# Designing a minibinder against a bacterial monooxygenase

The target is a bacterial monooxygenase, or possibly one domain of it, with this sequence: MITVIVNFKLPHGMSYEEIISKFEKTVQKWSDNQDLIRKNYLIDLDRGIAGGVYLWKEKMHAEIWLGAEFRKMVKDNYGEEPTFQFFETPIVVDNITGDISKE

The starting design is a helical minibinder of 92 residues: SALSKLQEILEAGEEAESEDEKEALIEEATALMDSGELSDEEVEELIEEARRRLEAAEERVERGEAGSAAAKLYNLIAGRLEKILAERRASQ

Co-folded model of the target and the binder:
């Protein structure tokens, strides 16, 4: 399992509601994605930062889905290039579902 | 029929080279999958076909022989059909 932390700056004056509206347009796509285990959408209005935490089955999946098209989409919607941090994820504990996943 | 139109989309996906072509195919496929016109057997048939095409498309990406547009298309179609089938069975 691979975790990717994605961050990007929000344009000045973009409201919380506009950000949520843009996020909601992507929810069904990520929900349908068989390679994606989980996505947490992230907002920090005080710092003007948004992003996502993505948990992937394999690194290749993250590379396919978080590539040039993804970077273009983020830049087109928010005006800024995203940043990426990749982490191997040997253990996941999910107290909402009650699942523990180990590699 | 919704089945034959989805089969045509899966075939067209093999020739999709741009993200714009993939997005158009996904949009059309989503409307058909959400229409409610597919039987459970037709959904299962399409899942099997989409997964077979996905595996082949991913291998081409790994070998550097293709971009990822086809793999993304087949992944999303299979994933949505799986959810549709699971939802139908949970409500029975």
């Amino acid at each position: 399992m691979i975790t990717v932390i994605v961050n990007f700056k929000l344009p000045h004056g973009m409201s919380y509601e506009e950000i949520i509206s843009k996020f909601e347009k992507t929810v069904q796509k990520w929900s349908d994605n068989q390679d994606l285990i989980r996505k947490n959408y992230l907002i920090d209005l005080d710092r003007g930062i948004a992003g996502g935490v993505y948990l992937w089955k394999e690194k290749m999946h993250a590379e396919i889905w978080l590539g040039a098209e993804f970077r273009k989409m983020v830049k087109d919607n928010y005006g800024e290039e995203p940043t990426f941090q990749f982490f191997e994820t040997p253990i996941v504990v999910d107290n909402i579902t009650g699942d523990i996943s180990k590699e | 029929s919704a089945l034959s139109k989805l089969q045509e989309i899966l075939e067209a996906g093999e020739e999709a080279e741009s993200e714009d072509e993939k997005e158009a195919l996904i949009e059309e496929a989503t409307a058909l999958m959400d229409s409610g016109e597919l039987s459970d057997e037709e959904v299962e048939e399409l899942i099997e076909e989409a997964r077979r095409r996905l595996e082949a498309a991913e291998e081409r990406v790994e070998r550097g022989e293709a971009g990822s547009a086809a793999a993304k298309l087949y992944n999303l179609i299979a994933g949505r059909l799986e959810k549709i089938l699971a939802e139908r069975r949970a409500s029975q």

The target's site combines helix residues (Gln28, Lys29, Ser31, Asp32, Met60, His61, Ile64, Trp65 and Glu69) with loop residues (Asn33, Gln34, Asp35 and Glu58). All structures and binding changes described here are a computational model's predictions, not experimental observations. Each variant is built on and compared with the baseline, the best design up to that point.

## Variant 1

Q: Binder Glu19 lies against the target's similarly charged Glu69, while Asn75 hydrogen-bonds to target Gln34 and Asp35 and touches Trp65. What follows from changing glutamate 19 to glutamine and asparagine 75 to serine?

A: The variant is more likely to bind, by the model, and becomes the baseline. Gln19 still touches Glu69, and Ser75 bonds to the Gln34 backbone. Binder Leu54 and Ala78 now meet Gln34, and binder Glu58 hydrogen-bonds to target His61. Less repulsion or a closer fit to the loop could be responsible, but the two replacements are not separated.

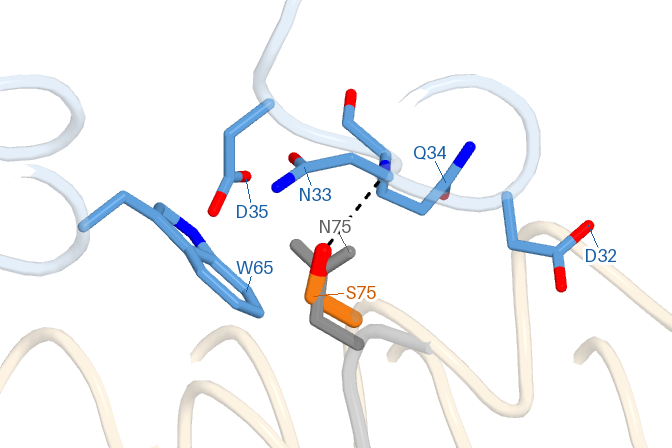
Asparagine 75 to serine near target Gln34, Asp35 and Trp65, with the old side chain gray, the new one orange and target residues blue. The close-ups each come from a single predicted structure, whose polar contacts are dashed; the text goes by what most predictions agree on, which may be fewer bonds.

## Variant 2

Q: Binder Lys22 forms a salt bridge with target Glu69, Ser68 rests on target Ile64, and Ser75 bonds to the target's loop. How do lysine 22 to tyrosine, serine 68 to methionine and serine 75 to leucine fare together?

A: The model finds binding far less likely, so the baseline stays. No reliable bound arrangement emerges. Lost polar contacts or crowding by larger side chains may be the cause.

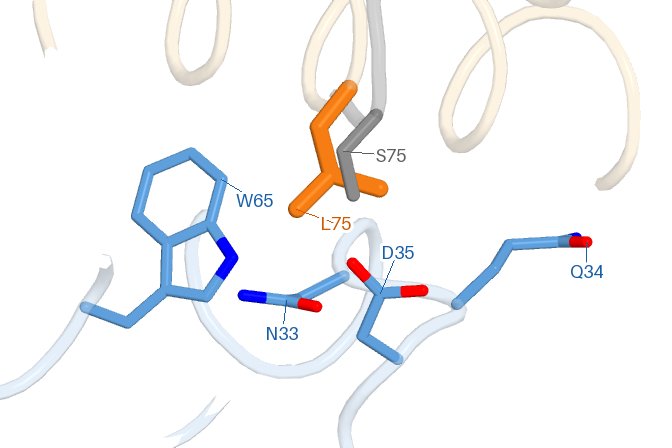
Serine 75 to leucine beside target Asn33, Gln34, Asp35 and Trp65.

## Variant 3

Q: Binder Glu62, on helix 3, touches target Met60 and sits near the target's negative Glu58. What does glutamate 62 to arginine do?

A: Predicted binding is about as likely as before, and the replacement is not kept. Arg62 still touches Met60 and gains a salt bridge with target Glu58. Pairing charges means partly stripping them of water, which may cancel the benefit.

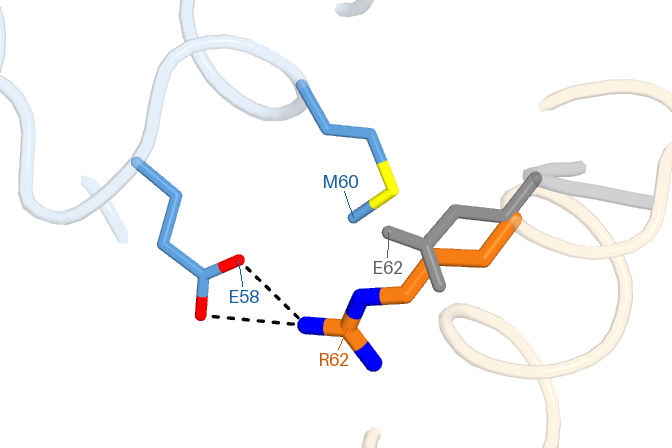
Glutamate 62 to arginine with target Glu58 and Met60.

## Variant 4

Q: The binder's Glu58 lies near target Asp35, touches Met60 and hydrogen-bonds to His61, while its Lys83 rests on target Ser31. What comes of glutamate 58 to aspartate with lysine 83 to glycine?

A: This pair is far less likely to bind, by the model, and is dropped. Its placement on the target is uncertain. Aspartate may be too short to reach His61, and glycine removes a contacting side chain and may loosen helix 4.

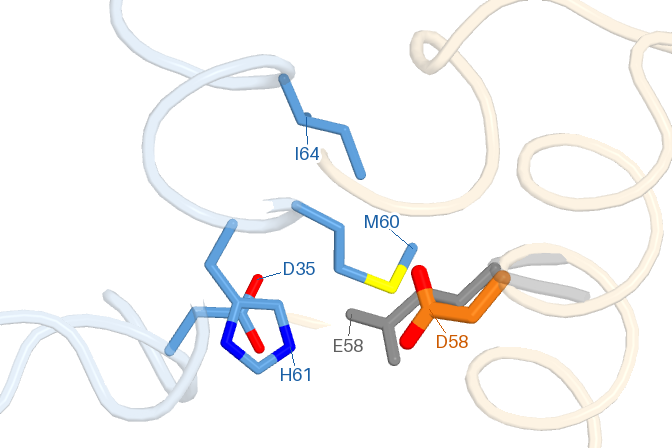
Binder glutamate 58 to aspartate, laid onto the earlier design's pose, near target Asp35, Met60 and His61.

## Variant 5

Q: On binder helix 4, Ser75 and Glu82 hydrogen-bond to target Gln34, and Leu76 nestles among target Lys29, Asp32, Asn33 and Trp65. What happens with serine 75 to glutamate, leucine 76 to methionine and glutamate 82 to arginine?

A: Binding becomes far less likely in the model, and the baseline stands. With no dependable complex to inspect, blame cannot be assigned. One possibility is that Glu75 brings bulk and negative charge too close to target Asp35.

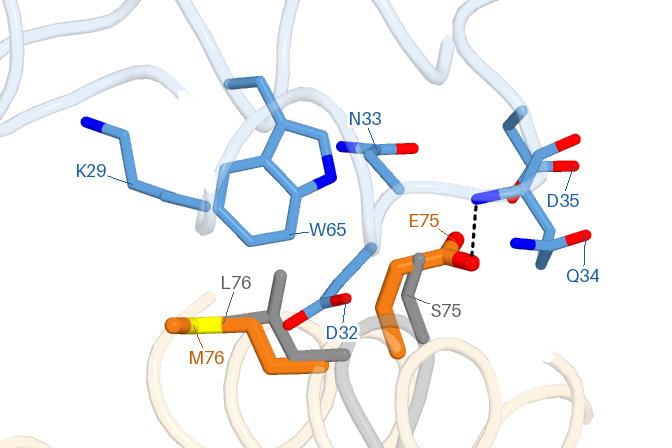
Serine 75 to glutamate and leucine 76 to methionine among target Asp32, Gln34, Asp35 and Trp65.

## Variant 6

Q: Binder Leu54, on helix 3, leans against target Gln34. What is the effect of leucine 54 to lysine?

A: By the model, this variant is more likely to bind, and it is carried forward. Lys54 keeps the Gln34 contact and adds a salt bridge with target Asp35. Binder Ser75 also bonds to Asp35 and Glu23 pairs with target Lys29, while Ala78 leaves Gln34. Lysine probably suits the spot because its long stem preserves packing and its tip complements the acidic loop.

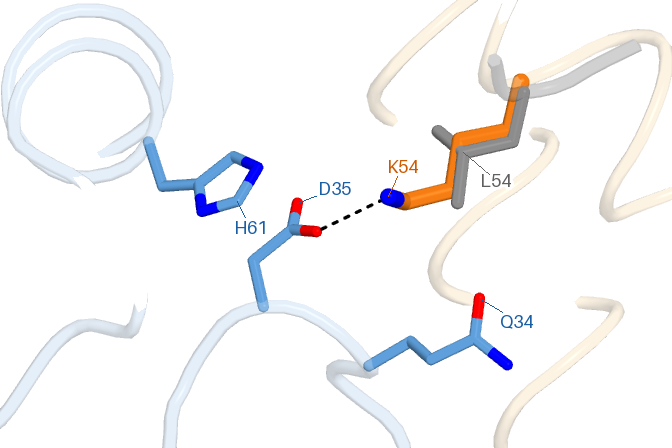
Leucine 54 to lysine beside target Gln34, Asp35 and His61.

## Variant 7

Q: Binder Arg51 only grazes target Gln34. How does arginine 51 to asparagine fare?

A: The modelled likelihood of binding rises, and Asn51 joins the baseline. It hydrogen-bonds to Gln34, which suggests that the short amide is better placed for this partner than the long, flexible arginine.

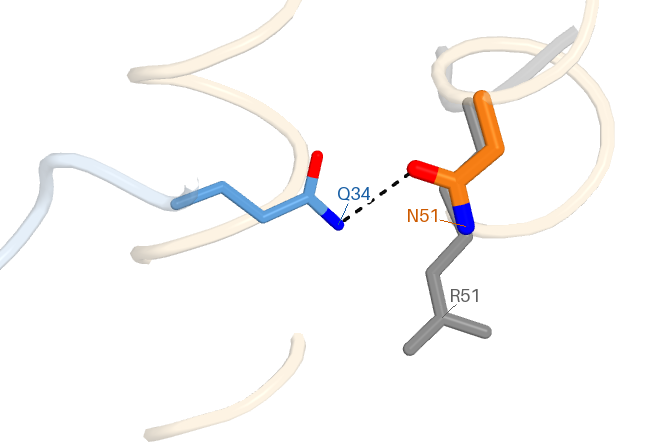
Arginine 51 to asparagine next to target Gln34.

## Variant 8

Q: Binder Ser75 now hydrogen-bonds to target Asn33, Asp35 and the Gln34 backbone, and Glu82 also bonds to Gln34. What results from serine 75 to histidine with glutamate 82 to arginine?

A: The design is far less likely to bind, by the model, and is set aside. It has no convincing docked position. A ring may not fit where serine's hydroxyl sits, although losing the Glu82 bond could matter too.

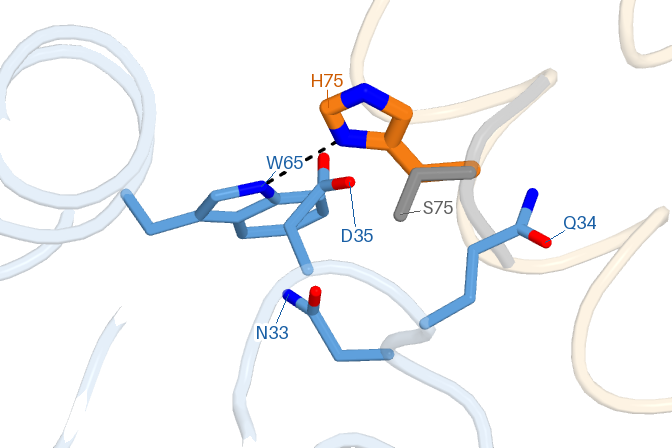
Serine 75 to histidine near target Asn33, Gln34, Asp35 and Trp65.

## Variant 9

Q: Binder Ser68 touches target Ile64, Ser75 bonds to the target's loop, and Lys83 hydrogen-bonds to target Ser31. What about serine 68 to valine, serine 75 to lysine and lysine 83 to glutamine?

A: The model rates binding far less likely, and none is kept. The new contacts cannot be read with confidence. Crowding at position 75 is again plausible, but the other replacements may contribute.

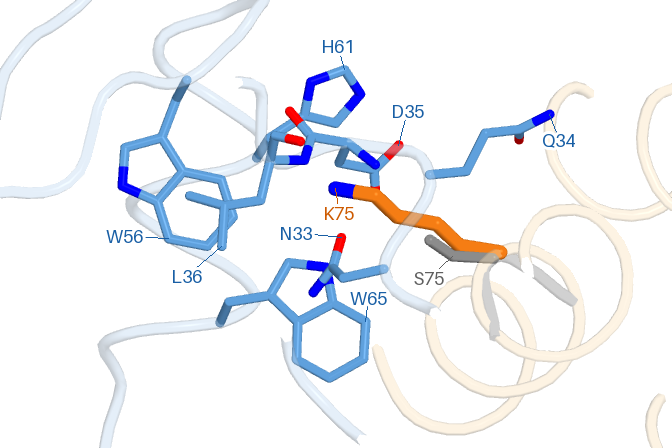
Serine 75 to lysine, laid onto the earlier design's pose, with target residues including Gln34, Asp35 and Trp65.

## Variant 10

Q: Binder Leu76 contacts target Lys29, Asp32, Asn33 and Trp65. What does leucine 76 to lysine do alone?

A: It makes the design far less likely to bind in the model, so leucine stays. No trustworthy complex is predicted. Despite the nearby Asp32, this spot probably needs nonpolar packing against Trp65, and a charge partly buried beside Lys29 would be costly.

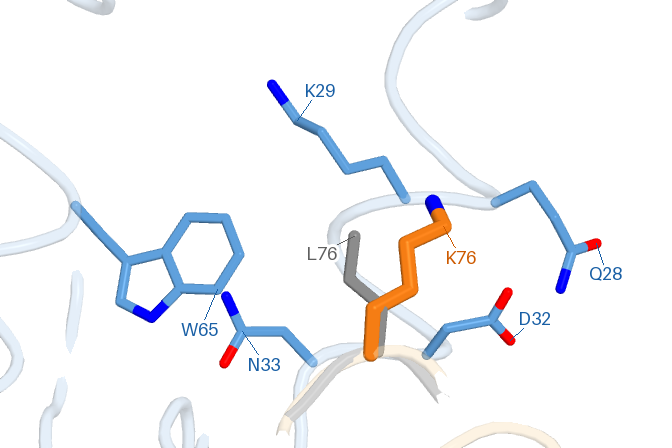
Leucine 76 to lysine, laid onto the earlier design's pose, among target Lys29, Asp32, Asn33 and Trp65.

## Variant 11

Q: Binder Lys54 meets target Gln34 and Asp35, and Lys83 bonds to target Ser31. Binder Lys72 lies across target Ile64 and Trp65, bonding to the Ile64 backbone and pairing with Glu69. What follows lysine 54 to alanine, lysine 72 to tyrosine and lysine 83 to threonine?

A: Computed binding is far less likely, leaving the baseline unchanged. The binder cannot be placed reliably. Removing three positive charges, two of them in salt bridges, may suit this acidic site poorly, though no single replacement is isolated.

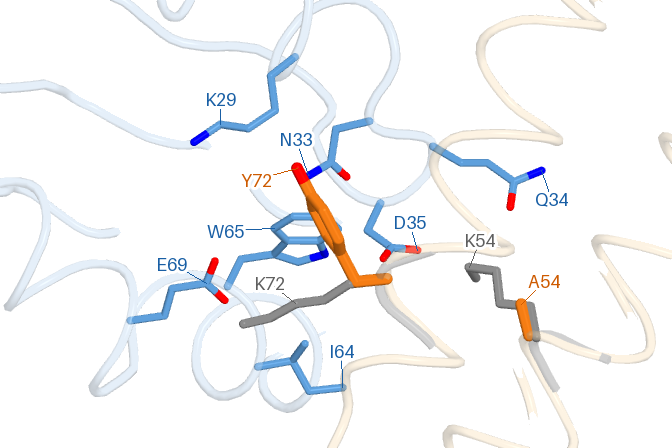
Lysine 72 to tyrosine and lysine 54 to alanine, laid onto the earlier design's pose, near target Asp35, Ile64, Trp65 and Glu69.

## Variant 12

Q: Binder Glu62 touches target Met60, binder Ala69 has no steady partner, and Lys72 contacts target Ile64, Trp65 and Glu69. How do glutamate 62 to arginine, alanine 69 to glutamine and lysine 72 to methionine fare?

A: Together they make binding more likely, by the model, and all three are kept. Arg62 touches Met60, binder Gln69 brushes target Glu69, and Met72 covers Ile64 and Trp65 without lysine's polar bonds. Binder Val61 shifts from Ile64 to Met60, Lys54 trades packing for a hydrogen bond to target Gln34, and Lys83 loses its packing against target Ser31. Methionine may match the hydrophobic patch better, but it is not tested alone.

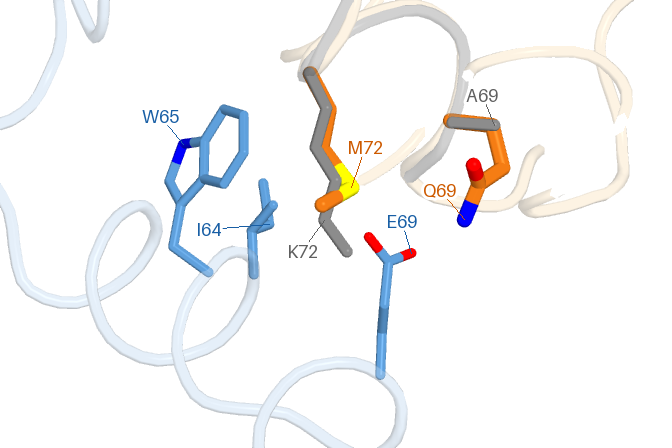
Lysine 72 to methionine and alanine 69 to glutamine beside target Ile64, Trp65 and Glu69.

## Variant 13

Q: Binder Arg62 rests against target Met60. What happens on changing arginine 62 to glutamate?

A: The model sees little difference, and the baseline retains arginine. Glu62 also touches Met60, although binder Val61 no longer does. The previous gain therefore probably comes from position 69, position 72 or both.

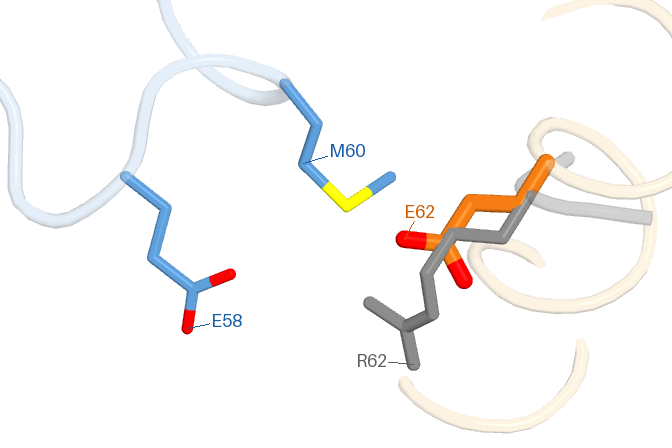
Arginine 62 to glutamate with target Glu58 and Met60.

## Variant 14

Q: Binder Glu87 and Ser91, late in helix 4, make no lasting contact with the target. What do glutamate 87 to arginine and serine 91 to alanine do?

A: The variant is about equally likely to bind, by the model, and is not adopted. Neither new side chain engages the target, which probably explains the result.

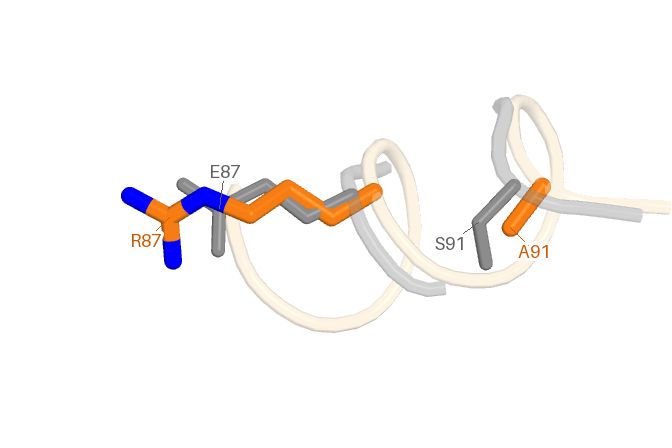
Glutamate 87 to arginine and serine 91 to alanine, with no target residue close enough to draw.

## Variant 15

Q: Binder Gln19, on helix 2, touches target Glu69. What comes of glutamine 19 to lysine?

A: Binding is less likely according to the model, so glutamine remains. Lys19 touches Glu69 but forms no salt bridge, despite the opposite charges. The contacts do not explain the decline.

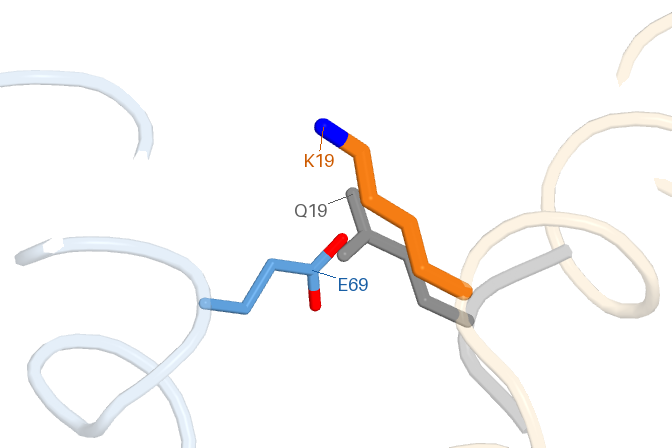
Glutamine 19 to lysine next to target Glu69.

## Variant 16

Q: Binder Lys54 hydrogen-bonds to target Gln34 and forms a salt bridge with Asp35. How does lysine 54 to asparagine fare?

A: The model makes it far less likely to bind, and lysine is retained. No clear binding position emerges. Losing the salt bridge is probably only part of the reason, since leucine is tolerated without one. Asparagine may also lack the nonpolar stem to pack against Gln34.

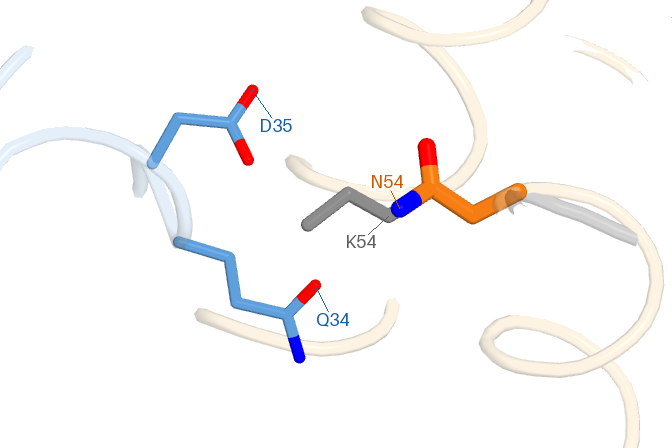
Lysine 54 to asparagine, laid onto the earlier design's pose, beside target Gln34 and Asp35.

## Variant 17

Q: Binder Leu76 sits against target Asp32, Asn33 and Trp65. What is the effect of leucine 76 to isoleucine?

A: The predicted chance of binding is about the same, and the baseline keeps leucine. Ile76 touches the same three residues, presumably because it matches leucine in size and hydrophobicity.

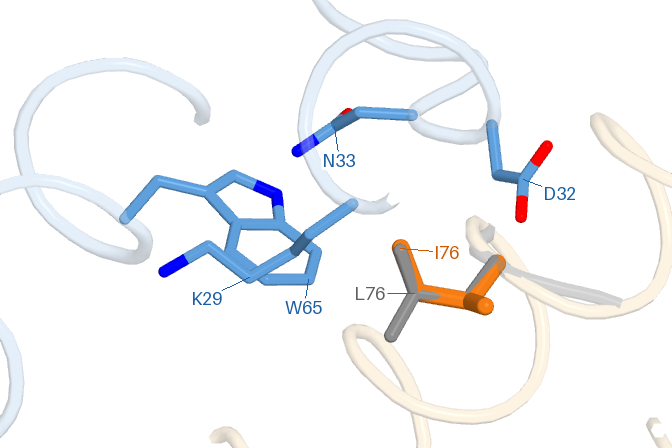
Leucine 76 to isoleucine among target Lys29, Asp32, Asn33 and Trp65.

## What the target wants from a binder

The best design is variant 12, which by the model is far more likely to bind than the starting design. It carries Gln19, Asn51, Lys54, Arg62, Gln69, Met72 and Ser75.

Its sequence is: SALSKLQEILEAGEEAESQDEKEALIEEATALMDSGELSDEEVEELIEEANRRKEAAEERVRRGEAGSQAAMLYSLIAGRLEKILAERRASQ

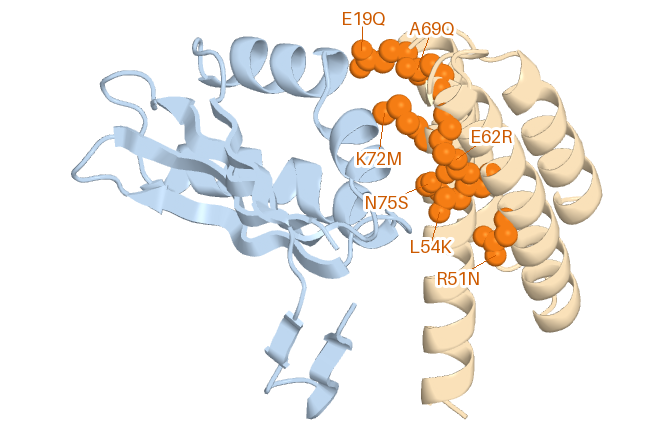
The final complex, with the target pale blue, the binder pale orange and side chains that differ from the start as orange spheres.

The predictions favor a polar network around the target's Gln34 and Asp35, built from a short amide at binder position 51, a long positive side chain at 54 and a small hydrogen-bonding residue at 75. Beside it they favor nonpolar packing, with leucine or isoleucine at 76 against target Trp65 and probably methionine at 72 across Ile64 and Trp65. Neutral glutamine is the preferred residue at binder position 19.

Further binder contacts complete the modelled interface, though none is tested alone. Lys22 and Arg80 form salt bridges with target Glu69 and Asp32, while binder Glu58, Glu82 and Lys83 hydrogen-bond to target His61, Gln34 and Ser31, respectively.

The predictions argue against lysine at binder position 76 or 19 and asparagine at 54. Large side chains at 75 also look unfavorable, although they are only tried alongside other replacements. The changes tried at 62, 87 and 91 matter little, even when one adds a salt bridge.